# Swapping residues in a minibinder against PhnA

The target is the bacterial protein PhnA: MVVKDSNGNQLNDGDSVSVIKDLSPKGAPTIKRGTKVKIRLTDNEEEVEGKVNGSMMVLRVEFLKKL

The starting binder is an 87-residue miniprotein: MSFEEYRELMRERKIAALTEFYRIADSGDEKGAIEVLMNHLRESARISRKAMKESSDPAKVLAFHLKNQKSAIKLALRHLRELRENQ

Modelled complex:
């Protein structure tokens, strides 16, 4: 399974990404564009996990850019 | 609702449920976190059954439903395992 960011670049555990637009996840504070997140892979090529503002969150790869 | 709208809804519901699960589990309330997950799985199944009844391709809805439920369970269990390991 290969996980790719919004630009098609491969993502791996421990990579750093930035959020490419403001995200308003239901039940959580807005994540501002440019927020940097260290990620880890899930079992789903469309998602990764990472801590945002101290809390683990699932993030959709279409909204991420590998740094 | 269209299949794409259904997929979008179910992805957002899973993300919200896991976000809440992680916060409650991290606070030390494992039973409360599990209750959040169980409520999410139950409500997701109800929504998916309705979507399958209304769909021109219910097998496609079922496939997404099962993948989405499995993902939520796996991620939640991984988080609990890691909390136990880090005590």
């Amino acid at each position: 399974m290969v996980v790719k960011d919004s630009n098609g670049n491969q993502l791996n555990d421990g990579d750093s990404v930035s959020v490419i637009k403001d995200l308003s996840p239901k039940g959580a504070p807005t994540i501002k564009r440019g927020t940097k997140v260290k990620i880890r892979l899930t079992d789903n090529e469309e998602e990764v996990e990472g801590k945002v503002n101290g809390s683990m969150m699932v993030l959709r790869v279409e909204f991420l850019k590998k740094l | 609702m269209s299949f794409e709208e259904y997929r979008e809804l179910m992805r957002e519901r899973k993300i919200a449920a896991l976000t809440e699960f992680y916060r409650i589990a991290d606070s030390g309330d494992e039973k409360g976190a599990i209750e959040v997950l169980m409520n999410h799985l139950r409500e997701s199944a109800r929504i998916s059954r309705k979507a399958m009844k209304e769909s021109s391709d219910p097998a496609k809805v079922l496939a997404f439903h099962l993948k989405n439920q499995k993902s939520a369970i796996k991620l939640a269990l991984r988080h609990l395992r890691e909390l136990r390991e880090n005590q």

All structures and binding effects here are computed, not measured.

1. What affinity change is expected from E82Y, which replaces a glutamate on the binder's helix 3 that forms a salt bridge with the target's R40? A large decrease, so the starting design remains the incumbent. The variant cannot be placed reliably on the target. Tyrosine has no negative charge to offer the arginine, which probably accounts for the loss.

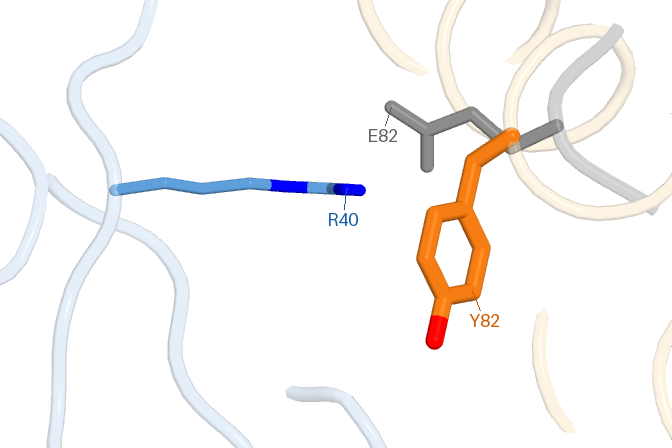
E82Y beside the target's R40, with the old side chain in gray, the new one in orange and target residues in blue. Dashes in these pictures mark polar contacts in a single prediction; some don't hold up in repeat predictions, and the text doesn't count them.

2. The binder's R78 pairs with the target's E49, hydrogen-bonds to its L41 backbone and rests against its R40 despite their like charges. Does R78E do anything to binding? Yes, it is predicted to weaken it greatly, and the swap is dropped. No dependable binding mode emerges. Glutamate might suit R40, but it would likely repel E49 and cannot donate that backbone hydrogen bond.

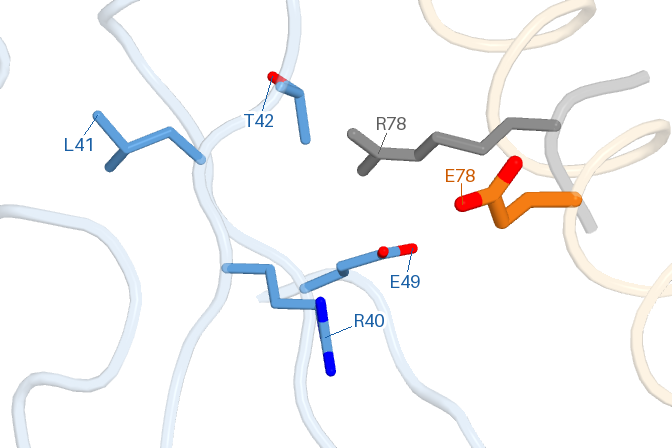
R78E with the target's R40, L41, T42 and E49.

3. On helix 1, the binder's I15 lies against the target's V58 and R60. Is the I15Q variant predicted to bind less well than the incumbent? Yes, weaker binding is predicted, so isoleucine stays. The variant's placement is uncertain, but a polar amide is plausibly a poorer partner for valine and the hydrocarbon stretch of arginine.

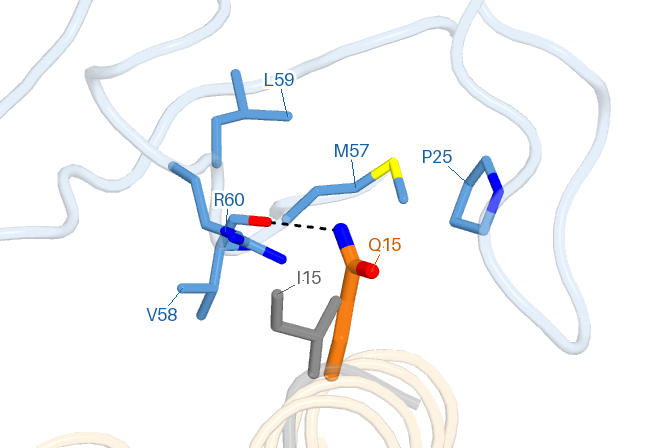
I15Q among the target's P25, M57, V58, L59 and R60.

4. In what direction, if any, would E12T move binding, given that the binder's E12 forms a salt bridge with the target's R60? Predicted binding stays about where it is, and the incumbent holds. Threonine hydrogen-bonds to the same arginine, suggesting that a neutral side chain can serve here if it keeps the contact.

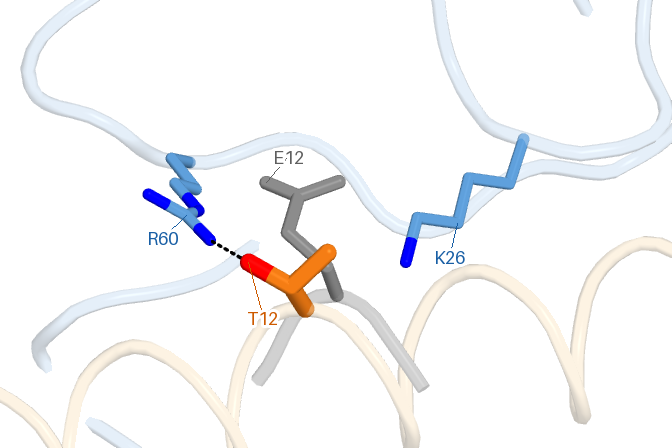
E12T near the target's K26 and R60.

5. The binder's K14, on helix 1, makes a salt bridge with the target's E47. Which way does K14M shift affinity? Downward, by prediction, so lysine is retained. The modelled complex is too uncertain to read contacts from. Methionine has a similar reach but no charge, which points to the lost ion pair as the likely cost.

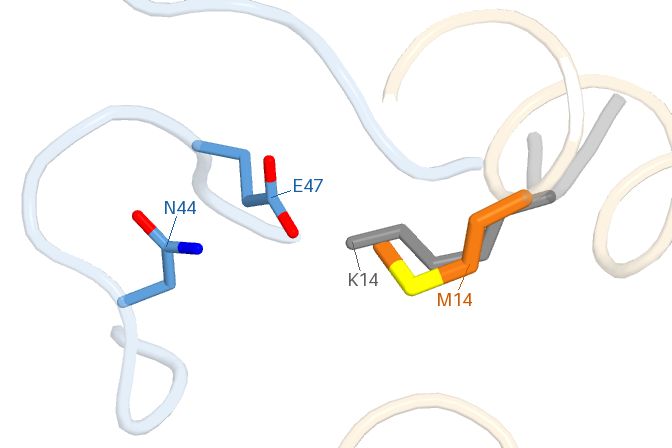
K14M beside the target's N44 and E47.

6. On helix 3, the binder's S71 hydrogen-bonds to the target's D43. What is the expected affinity change for S71N? An increase, and this variant becomes the incumbent. Asparagine bonds to the same aspartate. Its longer side chain may meet that loop at a more comfortable distance or angle, though the unchanged partner alone does not explain the gain.

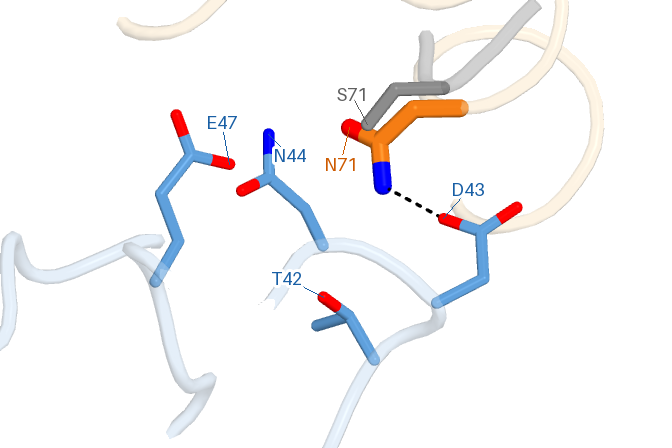
S71N with the target's T42, D43, N44 and E47.

7. Does N71L, which replaces the binder's new hydrogen-bond partner for the target's D43, affect binding at all? Yes, modelled binding weakens sharply, and N71 stays. Leucine settles against the target's N44 instead, while the salt bridge between the binder's R7 and the target's E46 also disappears. This acidic loop seems to want a hydrogen-bond donor, which serine and asparagine supply and leucine's side chain cannot.

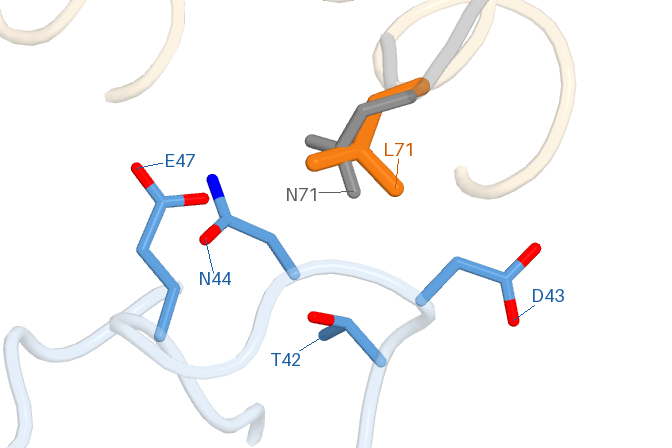
N71L with the target's T42, D43, N44 and E47.

8. In the incumbent, the binder's R23 on helix 1 only grazes the target's G27, A28 and P29. Is the R23S variant expected to bind less well? Yes, weaker binding is expected, and the swap is discarded. Serine makes no lasting contact with the target. Arginine's reach toward that loop may matter more than its light touch suggests; in the starting design it hydrogen-bonds to the G27 backbone.

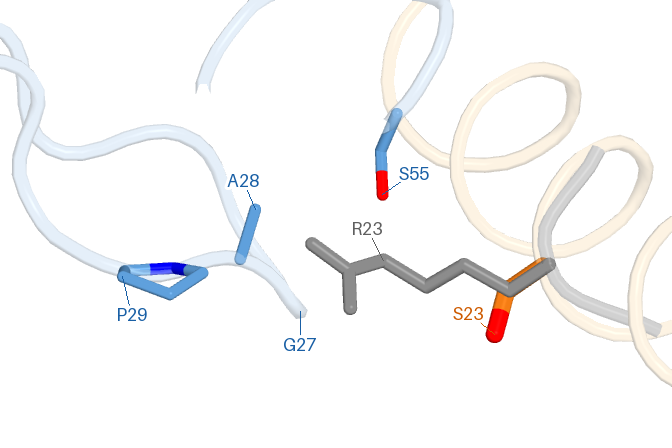
R23S near the target's G27, A28, P29 and S55.

9. The binder's A16, on helix 1, sits against the target's K26. In what direction would A16V move binding? Steeply downward in the prediction, so alanine remains. Valine still touches K26, and the contacts offer no clear explanation. Its branched side chain may crowd a tight spot, or suit the helix less well than alanine does.

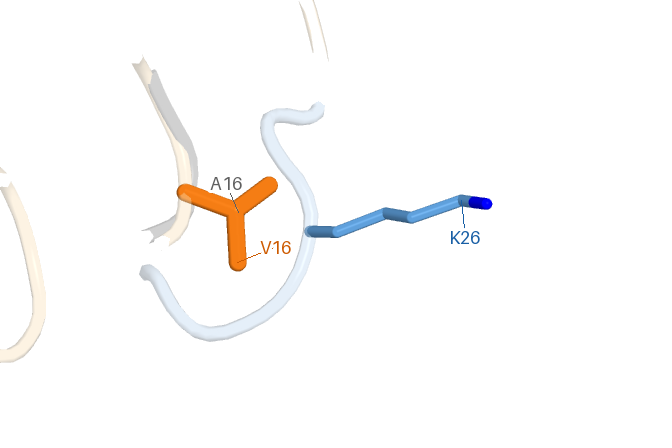
A16V beside the target's K26.

10. Which way would you predict R78W to shift affinity, as it replaces the binder arginine that engages the target's R40, E49 and L41 backbone? Far downward, according to the computation, and the incumbent stands. No trustworthy arrangement of the complex appears. With both glutamate and tryptophan faring badly, the site appears to need arginine's combination of positive charge, reach and hydrogen-bond donors.

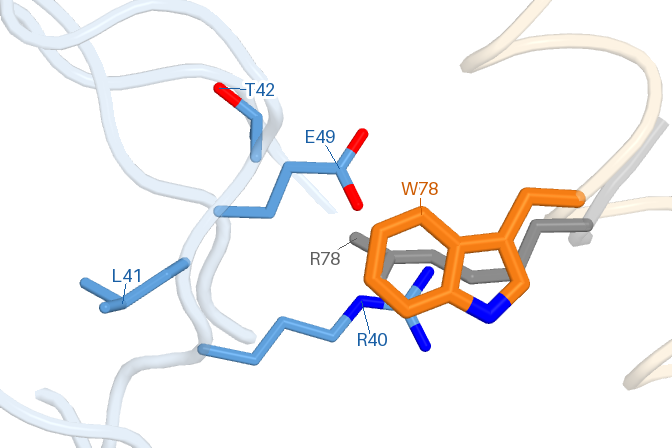
R78W among the target's R40, L41, T42 and E49.

11. The binder's E8, on helix 1, forms a salt bridge with the target's R60. What change in affinity is expected for E8N? A decrease, so glutamate keeps its place. Asparagine still hydrogen-bonds to R60, but a shorter, neutral side chain presumably holds the arginine less firmly from this position.

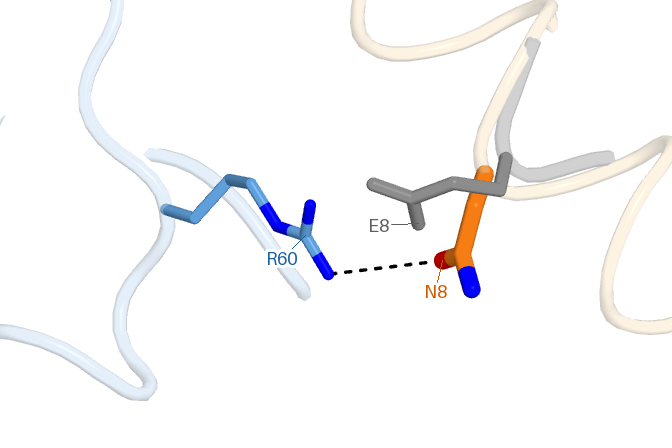
E8N beside the target's R60.

12. The binder's L62, on helix 3, has no persistent contact with the target. Does L62A do anything to binding? Yes, it is predicted to strengthen it, and the swap joins S71N in the incumbent. Alanine makes no regular contact either, so the interface does not explain the gain. A subtle change in how the binder's helices sit together is one possibility.

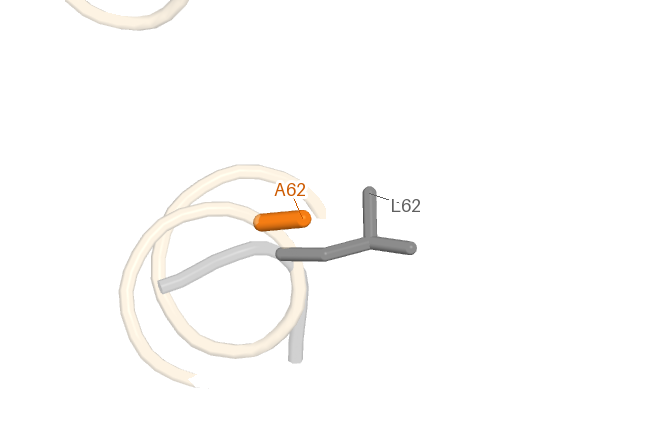
L62A, with no target residue close enough to be drawn.

13. On helix 1, the binder's R11 pairs with the target's E46 while leaning against its like-charged R60. Would weaker binding be expected from R11E? Yes, much weaker binding is predicted, and arginine stays. The variant finds no convincing position on the target. Reversing the charge probably turns attraction to E46 into repulsion, outweighing any relief near R60, much as in round 2.

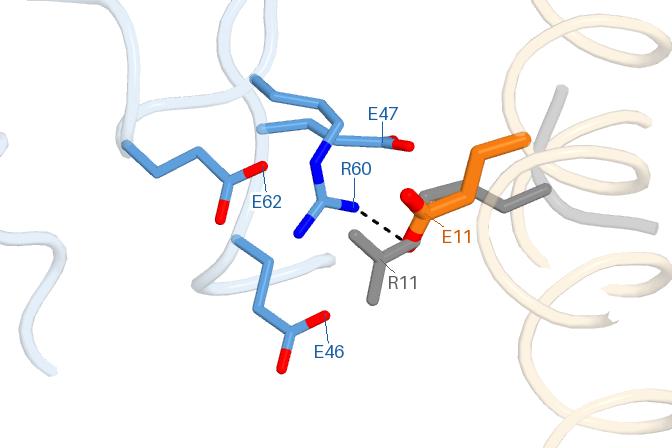
R11E among the target's E46, E47, R60 and E62.

14. The binder's R7, early in helix 1, only brushes the target's E46 in the incumbent. Where, if anywhere, would R7K move binding? Essentially nowhere in the prediction, and the swap is not kept. Lysine holds no consistent contact, and the salt bridge between the binder's E12 and the target's R60 also drops out. Neither lost contact seems decisive in this variant.

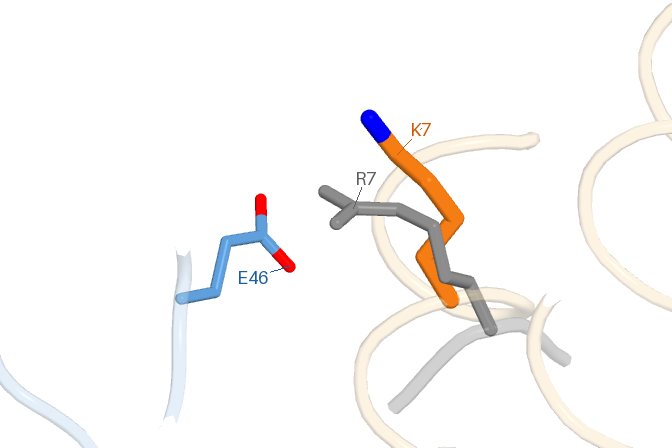
R7K near the target's E46.

15. The binder's Y22, on helix 1, hydrogen-bonds to the target's E49 and lies against its M56. Which way does Y22V shift affinity? Predicted affinity falls a long way, leaving the incumbent in place. The bound structure becomes unreliable. Valine lacks both the ring and the hydroxyl, so it likely gives up the packing and the hydrogen bond together.

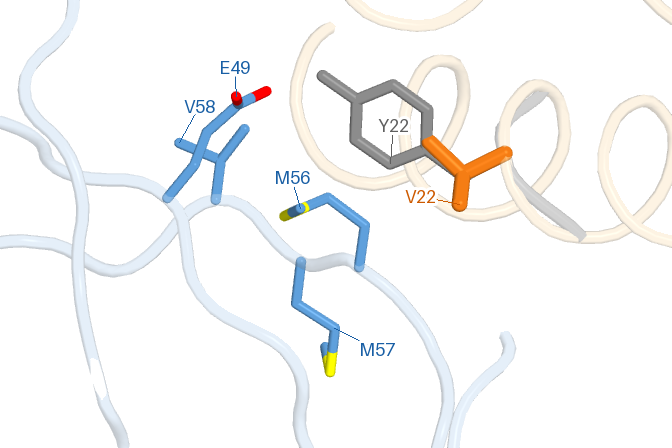
Y22V laid onto the earlier design's pose, with the target's E49, M56, M57 and V58.

16. What affinity change is expected from E12Q, another swap of the binder glutamate that pairs with the target's R60? A large decrease, so E12 stays. Glutamine makes no sustained target contact, whereas threonine in round 4 keeps a hydrogen bond. That difference may contribute, but it is an incomplete explanation, since round 14 loses the same salt bridge at no clear cost.

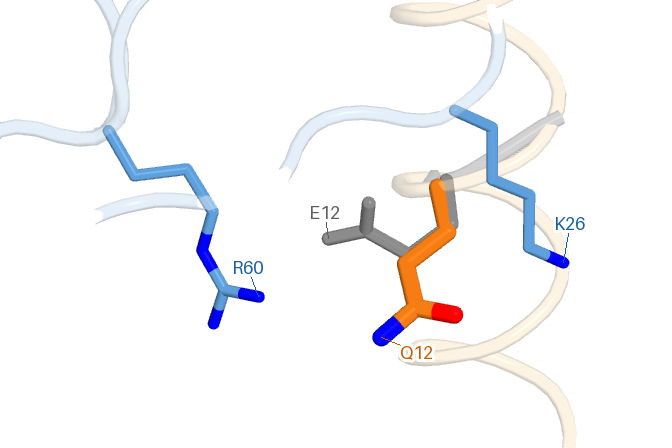
E12Q near the target's K26 and R60.

17. The binder's T19, on helix 1, makes only glancing contact with the target's A28 and M57. Does T19I change binding at all? Yes, computed binding strengthens, and this variant becomes the incumbent. Isoleucine nestles against the target's P25, A28 and M57, and the binder's Y22 now reaches M57 too. A larger, nonpolar side chain probably fills this hydrophobic patch better than threonine.

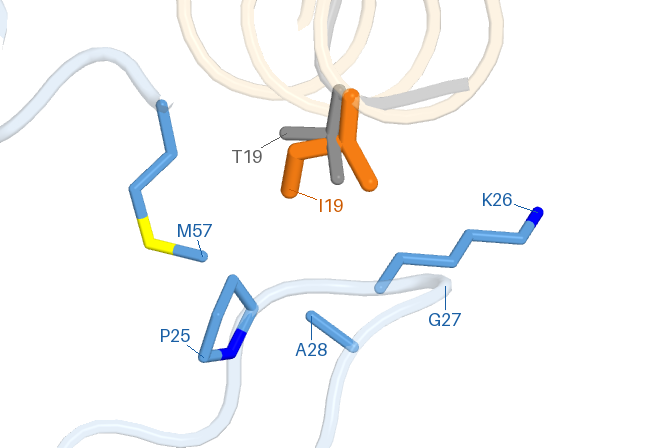
T19I among the target's P25, K26, G27, A28 and M57.

The best design overall carries T19I/L62A/S71N. It is predicted to bind far better than the start, and its interface is modelled with confidence.

Its sequence is: MSFEEYRELMRERKIAALIEFYRIADSGDEKGAIEVLMNHLRESARISRKAMKESSDPAKVAAFHLKNQKNAIKLALRHLRELRENQ

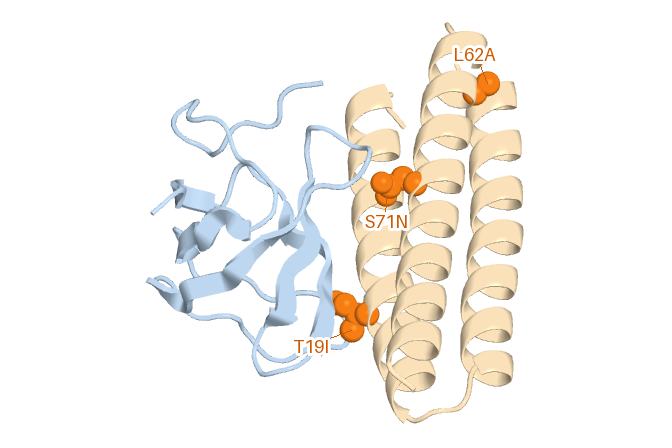
The final complex, with the target in pale blue, the binder in pale orange and the side chains changed by T19I/L62A/S71N as orange spheres.

So what does PhnA want from a binder? The predictions favor nonpolar packing supported by matched charges. On the binder's helix 1, that means hydrophobic side chains at 15, against the target's V58 and R60, and at 19, against its P25, A28 and M57. Tyrosine at 22 adds a ring for the target's M56 and M57 and a hydroxyl for its E49. Binder positions 11 and 14 do best with positive charges facing the target's E46 and E47. Opposite the target's R60, glutamate is favored at 8, while 12 accepts glutamate or threonine but not glutamine.

On helix 3, the predictions favor arginine at 78 for the target's E49 and L41 backbone, glutamate at 82 for its R40, and a hydrogen-bond donor at 71 for its D43, with asparagine the best of those tried. Alanine at 62 helps for reasons the contacts leave open. The binder's K67, K74 and L75 also touch the target in the final model, but no round tests them.

The predictions argue against reversing the binder's R11 or R78 just because a target arginine lies nearby, since each also has an acidic partner. They also discourage enlarging the binder's A16, shortening its Y22 or R23, and putting a polar side chain at 15 or a greasy one at 71.